Nanobody variants against a Streptomyces ANTAR domain protein

A tryptophan set in a helix, with leucines, arginines and a short loop nearby, was the most distinctive residue of the site on this ANTAR domain-containing protein from Streptomyces. All structures and binding effects described here were computed, and none was measured in an experiment.

Target sequence: MTQHEEPAEKIEELQAEVAQLRQALASHAVVDQAIGVVIALSGLTPERGWEVLRTVSQHTNIKLRDVARHVVRWPDAGSLPTDIRRALRRALVEARAVHGGRSLVDPDQRCRGRDGALSGKTE

Starting nanobody: QLQLVESGGGLVQAGGSMRLSCAASGFTDDEDVGWHRQAPGKQRELVAKIILLGTLYDDSVKGRFTISRDNTKNTVYLQMNSLKVEDTAVYYCAASLTEGGRSETYWGQGTQVTVSS

Co-folded model of the target and the binder:
Amino acid sequence: MTQHEEPAEKIEELQAEVAQLRQALASHAVVDQAIGVVIALSGLTPERGWEVLRTVSQHTNIKLRDVARHVVRWPDAGSLPTDIRRALRRALVEARAVHGGRSLVDPDQRCRGRDGALSGKTE
Amino acid sequence: QLQLVESGGGLVQAGGSMRLSCAASGFTDDEDVGWHRQAPGKQRELVAKIILLGTLYDDSVKGRFTISRDNTKNTVYLQMNSLKVEDTAVYYCAASLTEGGRSETYWGQGTQVTVSS
Repeated sequence: MTQHEEPAEKIEELQAEVAQLRQALASHAVVDQAIGVVIALSGLTPERGWEVLRTVSQHTNIKLRDVARHVVRWPDAGSLPTDIRRALRRALVEARAVHGGRSLVDPDQRCRGRDGALSGKTE
Repeated sequence: QLQLVESGGGLVQAGGSMRLSCAASGFTDDEDVGWHRQAPGKQRELVAKIILLGTLYDDSVKGRFTISRDNTKNTVYLQMNSLKVEDTAVYYCAASLTEGGRSETYWGQGTQVTVSS
């Protein structure tokens, strides 16, 4: 077709690339916020929090950004979509079981804190 | 349809304690459950909620109120200690569920808590 790129075609290409980069940045921001929510409430490490969210996305076939949006708004919105909630429950159980030795469950003095299973209370 | 019935409210002196109960017709594992309150002339506000990740408390009640759940009895409790006159309100039990993109919140009838000085 054309043998060379027209200035208007190059501008459109760059604009599309900028839009894609902006979308990626926005997606990272909300995912980071969601990791923060998971860490603050569950006591998981940042890496584990990210893995939990990724697992939820994979099992529900919902984009990670959309899972993250739901999680960020969950404390204020009152509920989490049931498919996301069920996947999250499973992912949290698995994440805490892998850290069984690093669990907050202690036969002597750690039973008051967070443990490898959800106790229904955190502070 | 999920039905919620609150009990345990009443009159209490400032500094006192009270425990509210919310009996449900049947909780599943899919609901987030909690307590809200509405003071005269004010909007209903969240007091405490149990979510999958943990518990959430309004800043005004942290350290004084404790929410808990007994799954074997389908009951949610709100233990209220060090009560203040400002805690006077109608307290509502709530359960929230989102299924297929549709959100539902089920409310109890409310129970009055009056804290006298």

The starting nanobody, which had no reliable predicted placement on the target, served as the first working design. Each variant was made from the working design and compared with it, and mutations were kept only when the variant scored above it.

L52K, in the nanobody's CDR2, scored below the working design. It replaced a hydrophobic side chain with a charged one, but neither version docked convincingly, so contacts could not explain the drop.

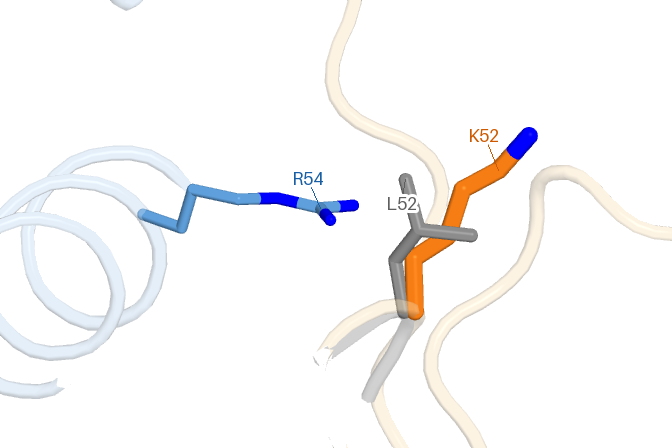
L52K near target R54, with the old side chain in gray, the new one in orange and the target in blue. Each close-up shows one of several predicted models, with close polar atoms joined by dashes; some don't hold up in repeat predictions, and the text doesn't count them.

D29L with D32L, in CDR1, also scored below the working design. Two acidic groups gave way to leucines, and the placement stayed too uncertain to interpret either change.

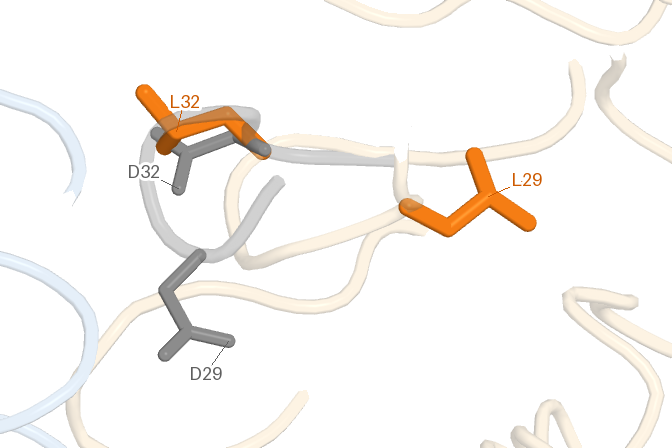
D29L and D32L, with no target residue close enough to draw.

I51L, in CDR2, scored far above the working design and was kept. The nanobody now had a well-defined predicted pose, with L51 against the target tryptophan, W74. Leucine is the same size as isoleucine but branches farther from the backbone, so shape probably made the difference.

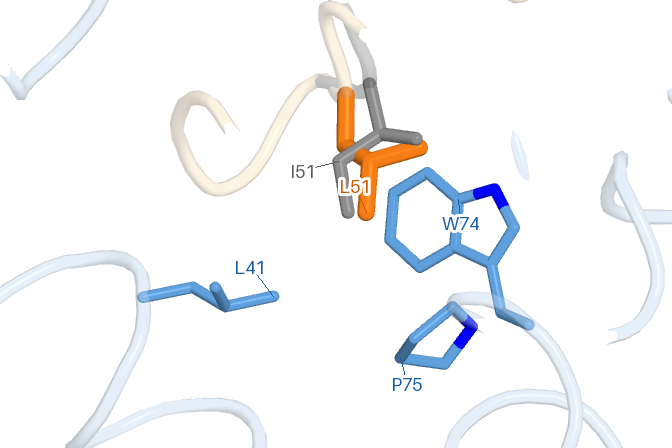
I51L with target L41, W74 and P75.

L56V, also in CDR2, scored above the working design and was carried forward with I51L. The leucine had rested on target P75, whereas the valine met both P75 and L41. Nanobody K49 also gained a hydrogen bond to the backbone of target W74. The shorter side chain may have let CDR2 settle closer.

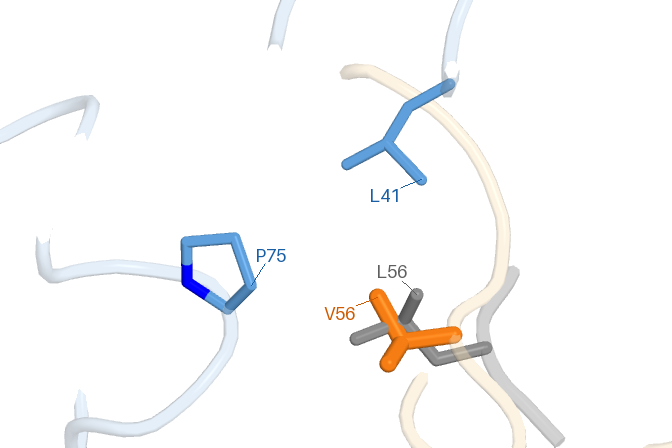
L56V with target L41 and P75.

The CDR2 pair L52F and L53V scored far below the working design. F52 kept the leucine's contacts with target W74, R85, L88 and R89 and added L92, while V53 lost target V38, L88 and a backbone hydrogen bond with S42. The salt bridge from nanobody D29 to target R89 also disappeared. Redistributing the bulk may have spoiled the fit, though neither mutation could be blamed alone.

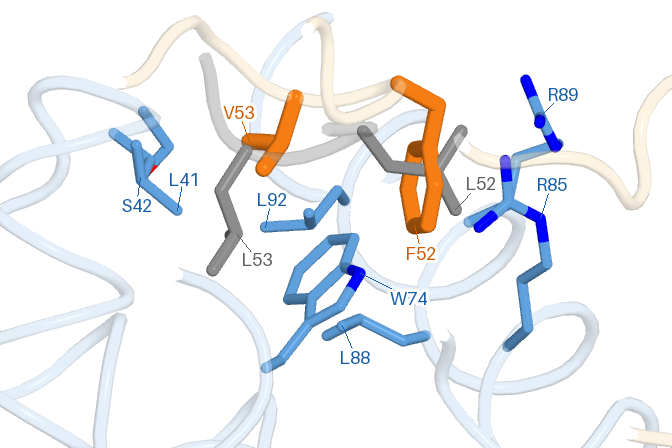
L52F and L53V with target L41, S42, W74, R85, L88, R89 and L92.

L53G scored below the working design. The leucine had lain against target V38, L41, W74, L88 and L92, but glycine only grazed L41. The pose shifted, and nanobody D29 and L97 lost their respective links to target R89 and S79. Filling this hydrophobic patch seemed to help hold the other loops in place.

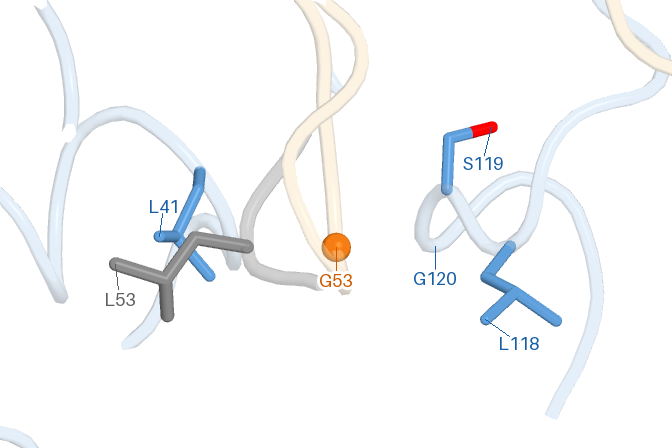
L53G with target L41, L118, S119 and G120.

With K49Y, in CDR2, the variant scored far below the working design. The lysine had donated hydrogen bonds to the backbone of target W74 and A77, and with tyrosine no dependable pose remained. A rigid ring probably could not substitute for a flexible chain ending in an amine.

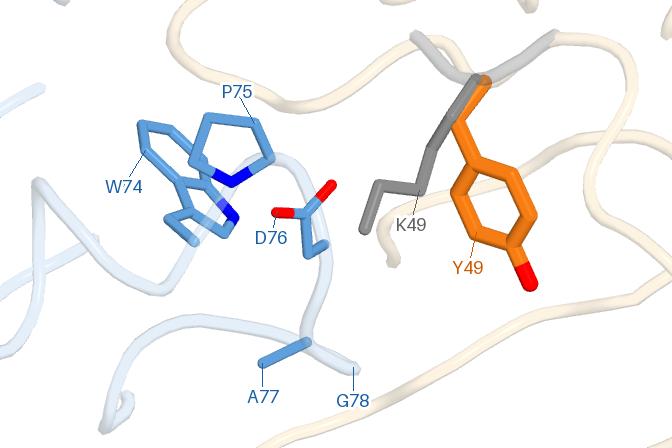
K49Y beside the target stretch from W74 to G78.

K49S likewise scored far below the working design and left the docking unresolved. Serine can donate a hydrogen bond, but was presumably too short to reach the same backbone carbonyls. Together, the two replacements suggested that lysine's reach and charge mattered more than polarity alone.

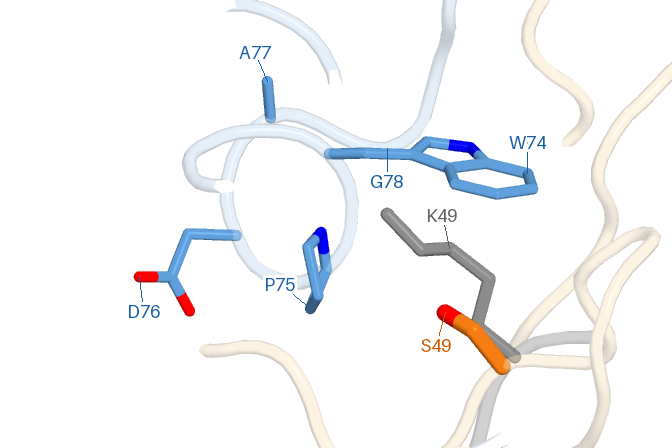
K49S with target W74, P75, D76, A77 and G78.

G54I, in CDR2, scored far below the working design. Isoleucine pressed against target L41, which the glycine had only brushed, but neighboring nanobody L53 lost target V38, W74 and L88. The added contact apparently came at the expense of more valuable ones.

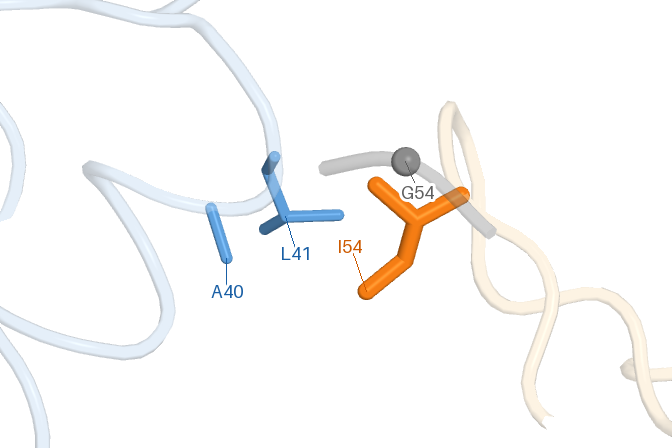
G54I with target A40 and L41.

The L51V variant scored far below the working design. Leucine had sat against target W74 and P75, while valine left the nanobody without a credible placement. Valine branches next to the backbone, like the original isoleucine, which supported the idea that this position depended on leucine's shape.

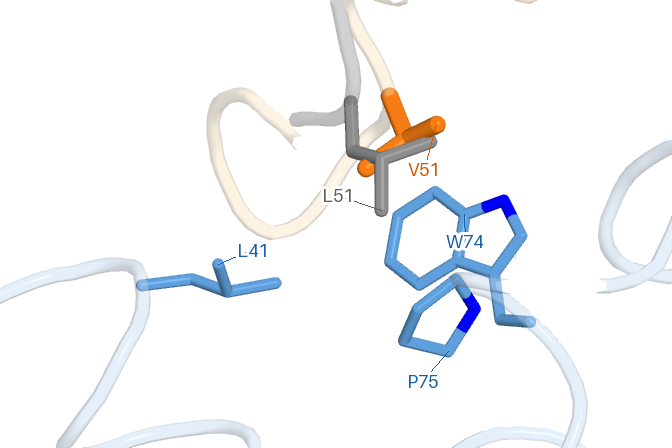
L51V with target L41, W74 and P75.

L52Y scored far below the working design. Tyrosine retained target W74 and R89 and reached L92, but gave up R85 and L88, and nanobody L53 came away from target V38 and L88. As in the variant containing F52, an aromatic ring may have been too bulky for both neighbors to seat properly.

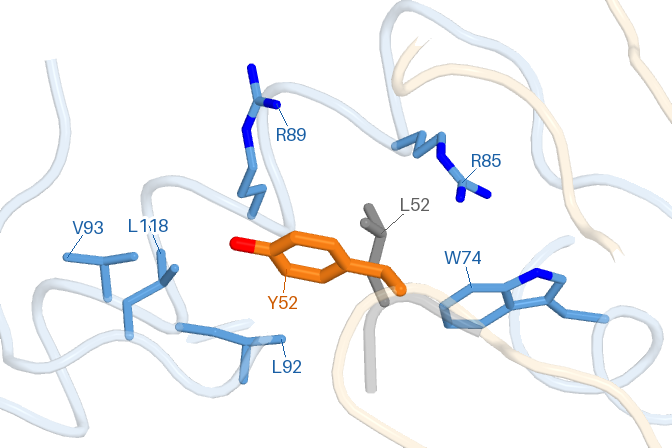
L52Y with target W74, R85, R89, L92, V93 and L118.

In CDR1, D32N scored far below the working design. The aspartate had hydrogen-bonded to target W74, touched W74 and S79, and formed a salt bridge with R85. With asparagine, the pose became uncertain. Because the two side chains are nearly the same size, the missing negative charge was the likely cause.

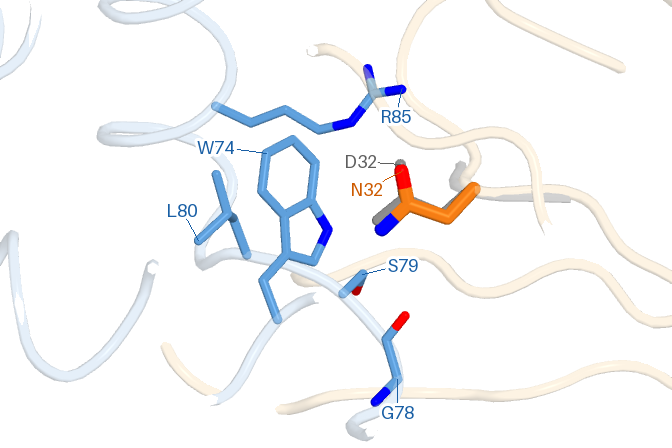
D32N with target W74, G78, S79, L80 and R85.

Combining L53G and G54M gave a variant that scored below the working design. G53 made no lasting contact, while M54 lay against target A40 and L41. Nanobody K49 also lost its bond to the backbone of target W74. A hydrophobic side chain one position along did not appear to replace L53.

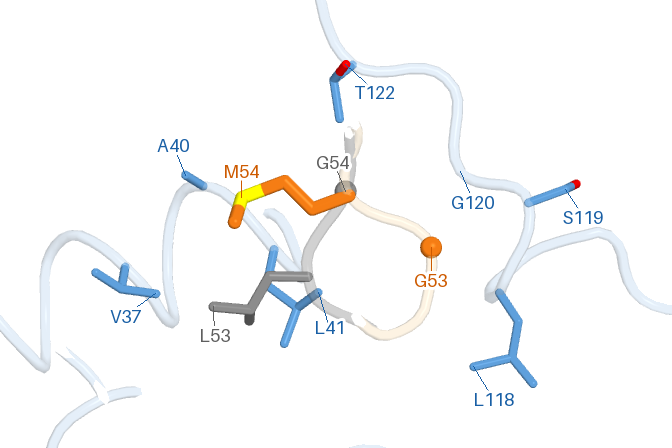
L53G and G54M with target residues including V37, A40 and L41.

S96R with T98F, in CDR3, scored far below the working design. S96 had only skimmed target G78 and S79, but T98 had hydrogen-bonded with S79 and T82 and rested on P81. The variant could not be placed reliably. Losing the threonine was a plausible cause, although the large arginine could also have interfered.

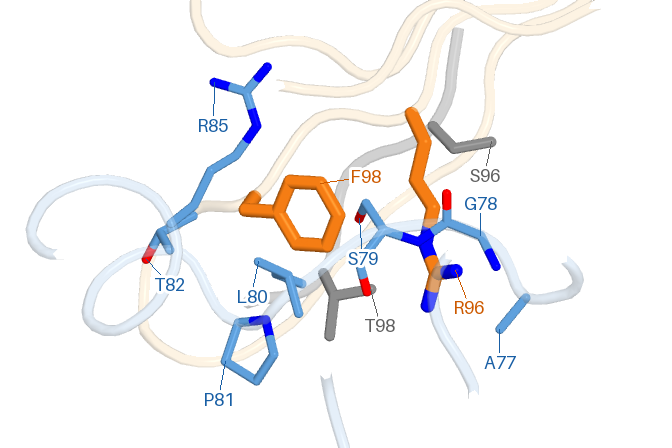
S96R and T98F with target A77 through T82 and R85.

L51K scored far below the working design. The leucine's packing against target W74 and P75 gave way to an ill-defined pose. Burying a charge against these largely nonpolar rings was probably unfavorable.

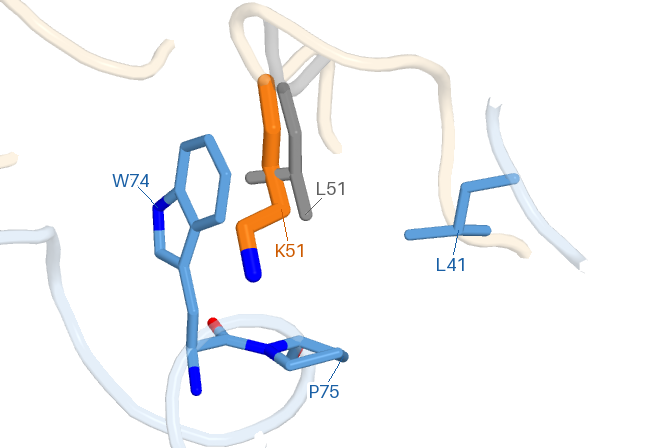
L51K with target L41, W74 and P75.

Together, L97R and E99P in CDR3 scored above the working design, and both were kept. R97 made the same backbone hydrogen bond to target S79 as the leucine, and P99 met target T82 as lightly as the glutamate had. Nanobody L53 lost target L88, so the contacts did not explain the gain. Proline may have stiffened the loop, or arginine may have suited solvent better, but neither was tested alone.

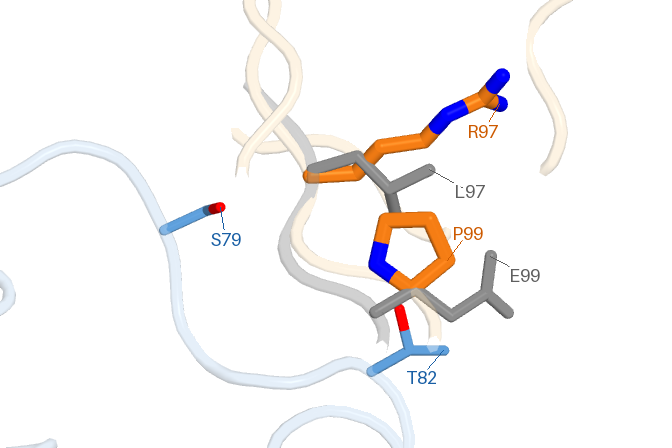
L97R and E99P with target S79 and T82.

L53F scored below the new working design. The ring kept target L92 but left V38, L41, S42 and W74 for V93 and G116, and its backbone hydrogen bond moved from target S42 to S119. Phenylalanine seemed too large for the space that leucine had occupied.

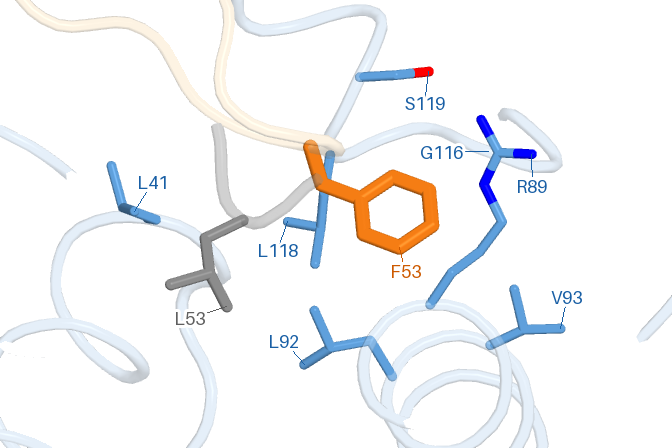
L53F with target L41, R89, L92, V93, G116, L118 and S119.

The CDR3 mutation T98I scored far below the working design. Threonine had tied the loop to target S79, P81 and T82, and isoleucine left no trustworthy pose. Both side chains branch at the same point, which pointed to the loss of the hydroxyl that bonded to S79, though extra bulk may have contributed.

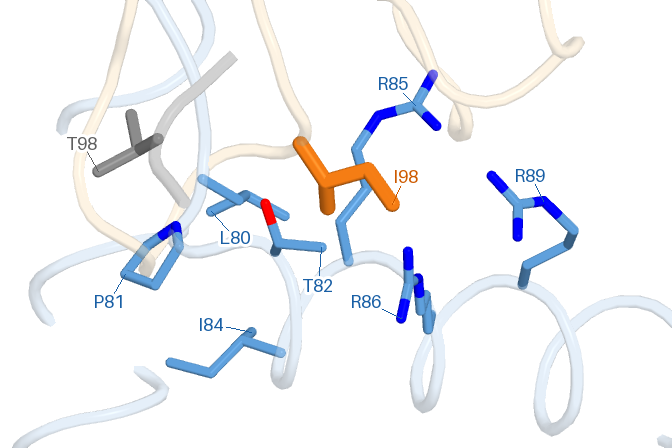
T98I with target residues including L80, P81, T82 and R85.

K49L with L53M scored far below the working design. M53 packed against the same target residues as the leucine but lacked its backbone bond to S42. L49 still touched target P75, but lost the lysine's hydrogen bonds to the backbone of W74, P75, A77 and G78. The pose shifted, and nanobody R97 and T98 lost bonds to target S79. Earlier results at position 49 made the missing amine a likely cause, without clearing the methionine.

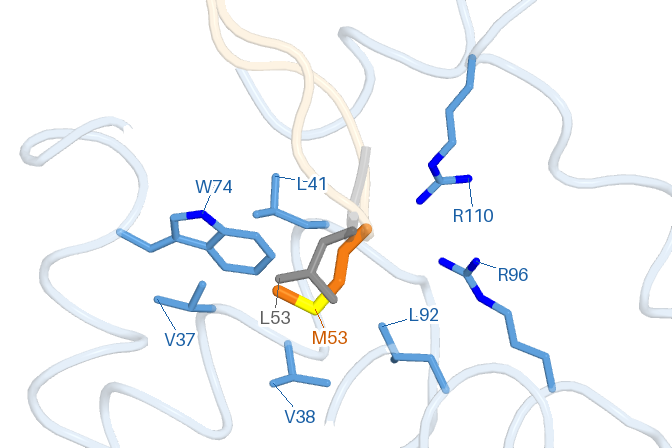
L53M with target V37, V38, L41, W74, L92, R96 and R110.

The best design overall carried I51L, L56V, L97R and E99P. It scored far above the starting nanobody, and its interface was predicted with confidence.

Final sequence: QLQLVESGGGLVQAGGSMRLSCAASGFTDDEDVGWHRQAPGKQRELVAKILLLGTVYDDSVKGRFTISRDNTKNTVYLQMNSLKVEDTAVYYCAASRTPGGRSETYWGQGTQVTVSS

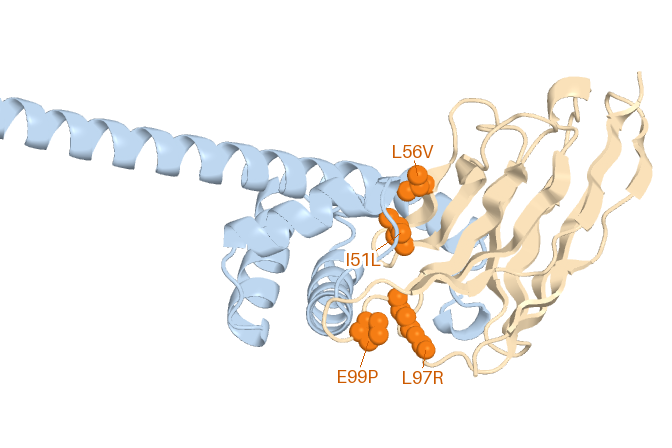
The whole final complex, with the target in pale blue, the nanobody in pale orange and the side chains that differ from the start as orange spheres.

The predictions favored a binder that surrounded target W74 with medium-sized aliphatic side chains from CDR2. Leucine was preferred at nanobody position 51, against target W74 and P75, at 52, against W74, R85, L88 and R89, and at 53, in the patch around V38, L41 and L92. Valine suited nanobody position 56, and glycine at 54 appeared to leave L53 room to seat.

Around that core, they favored specific polar partners: lysine at nanobody position 49 for the target backbone from W74 to G78, aspartate at 32 for target W74 and R85, and threonine at 98 for the target loop around S79. Nanobody D30 added a modelled salt bridge to target R86 but was never varied, and nanobody R97 and P99 were supported only as a pair.

The predictions disfavored early branching or lysine at nanobody position 51, aromatic rings at 52 or 53, glycine at 53, bulk at 54, and removal of the amine, carboxylate or hydroxyl at 49, 32 or 98. For predicted binding to this target, matching shape and hydrogen-bonding groups counted for more than adding hydrophobic surface.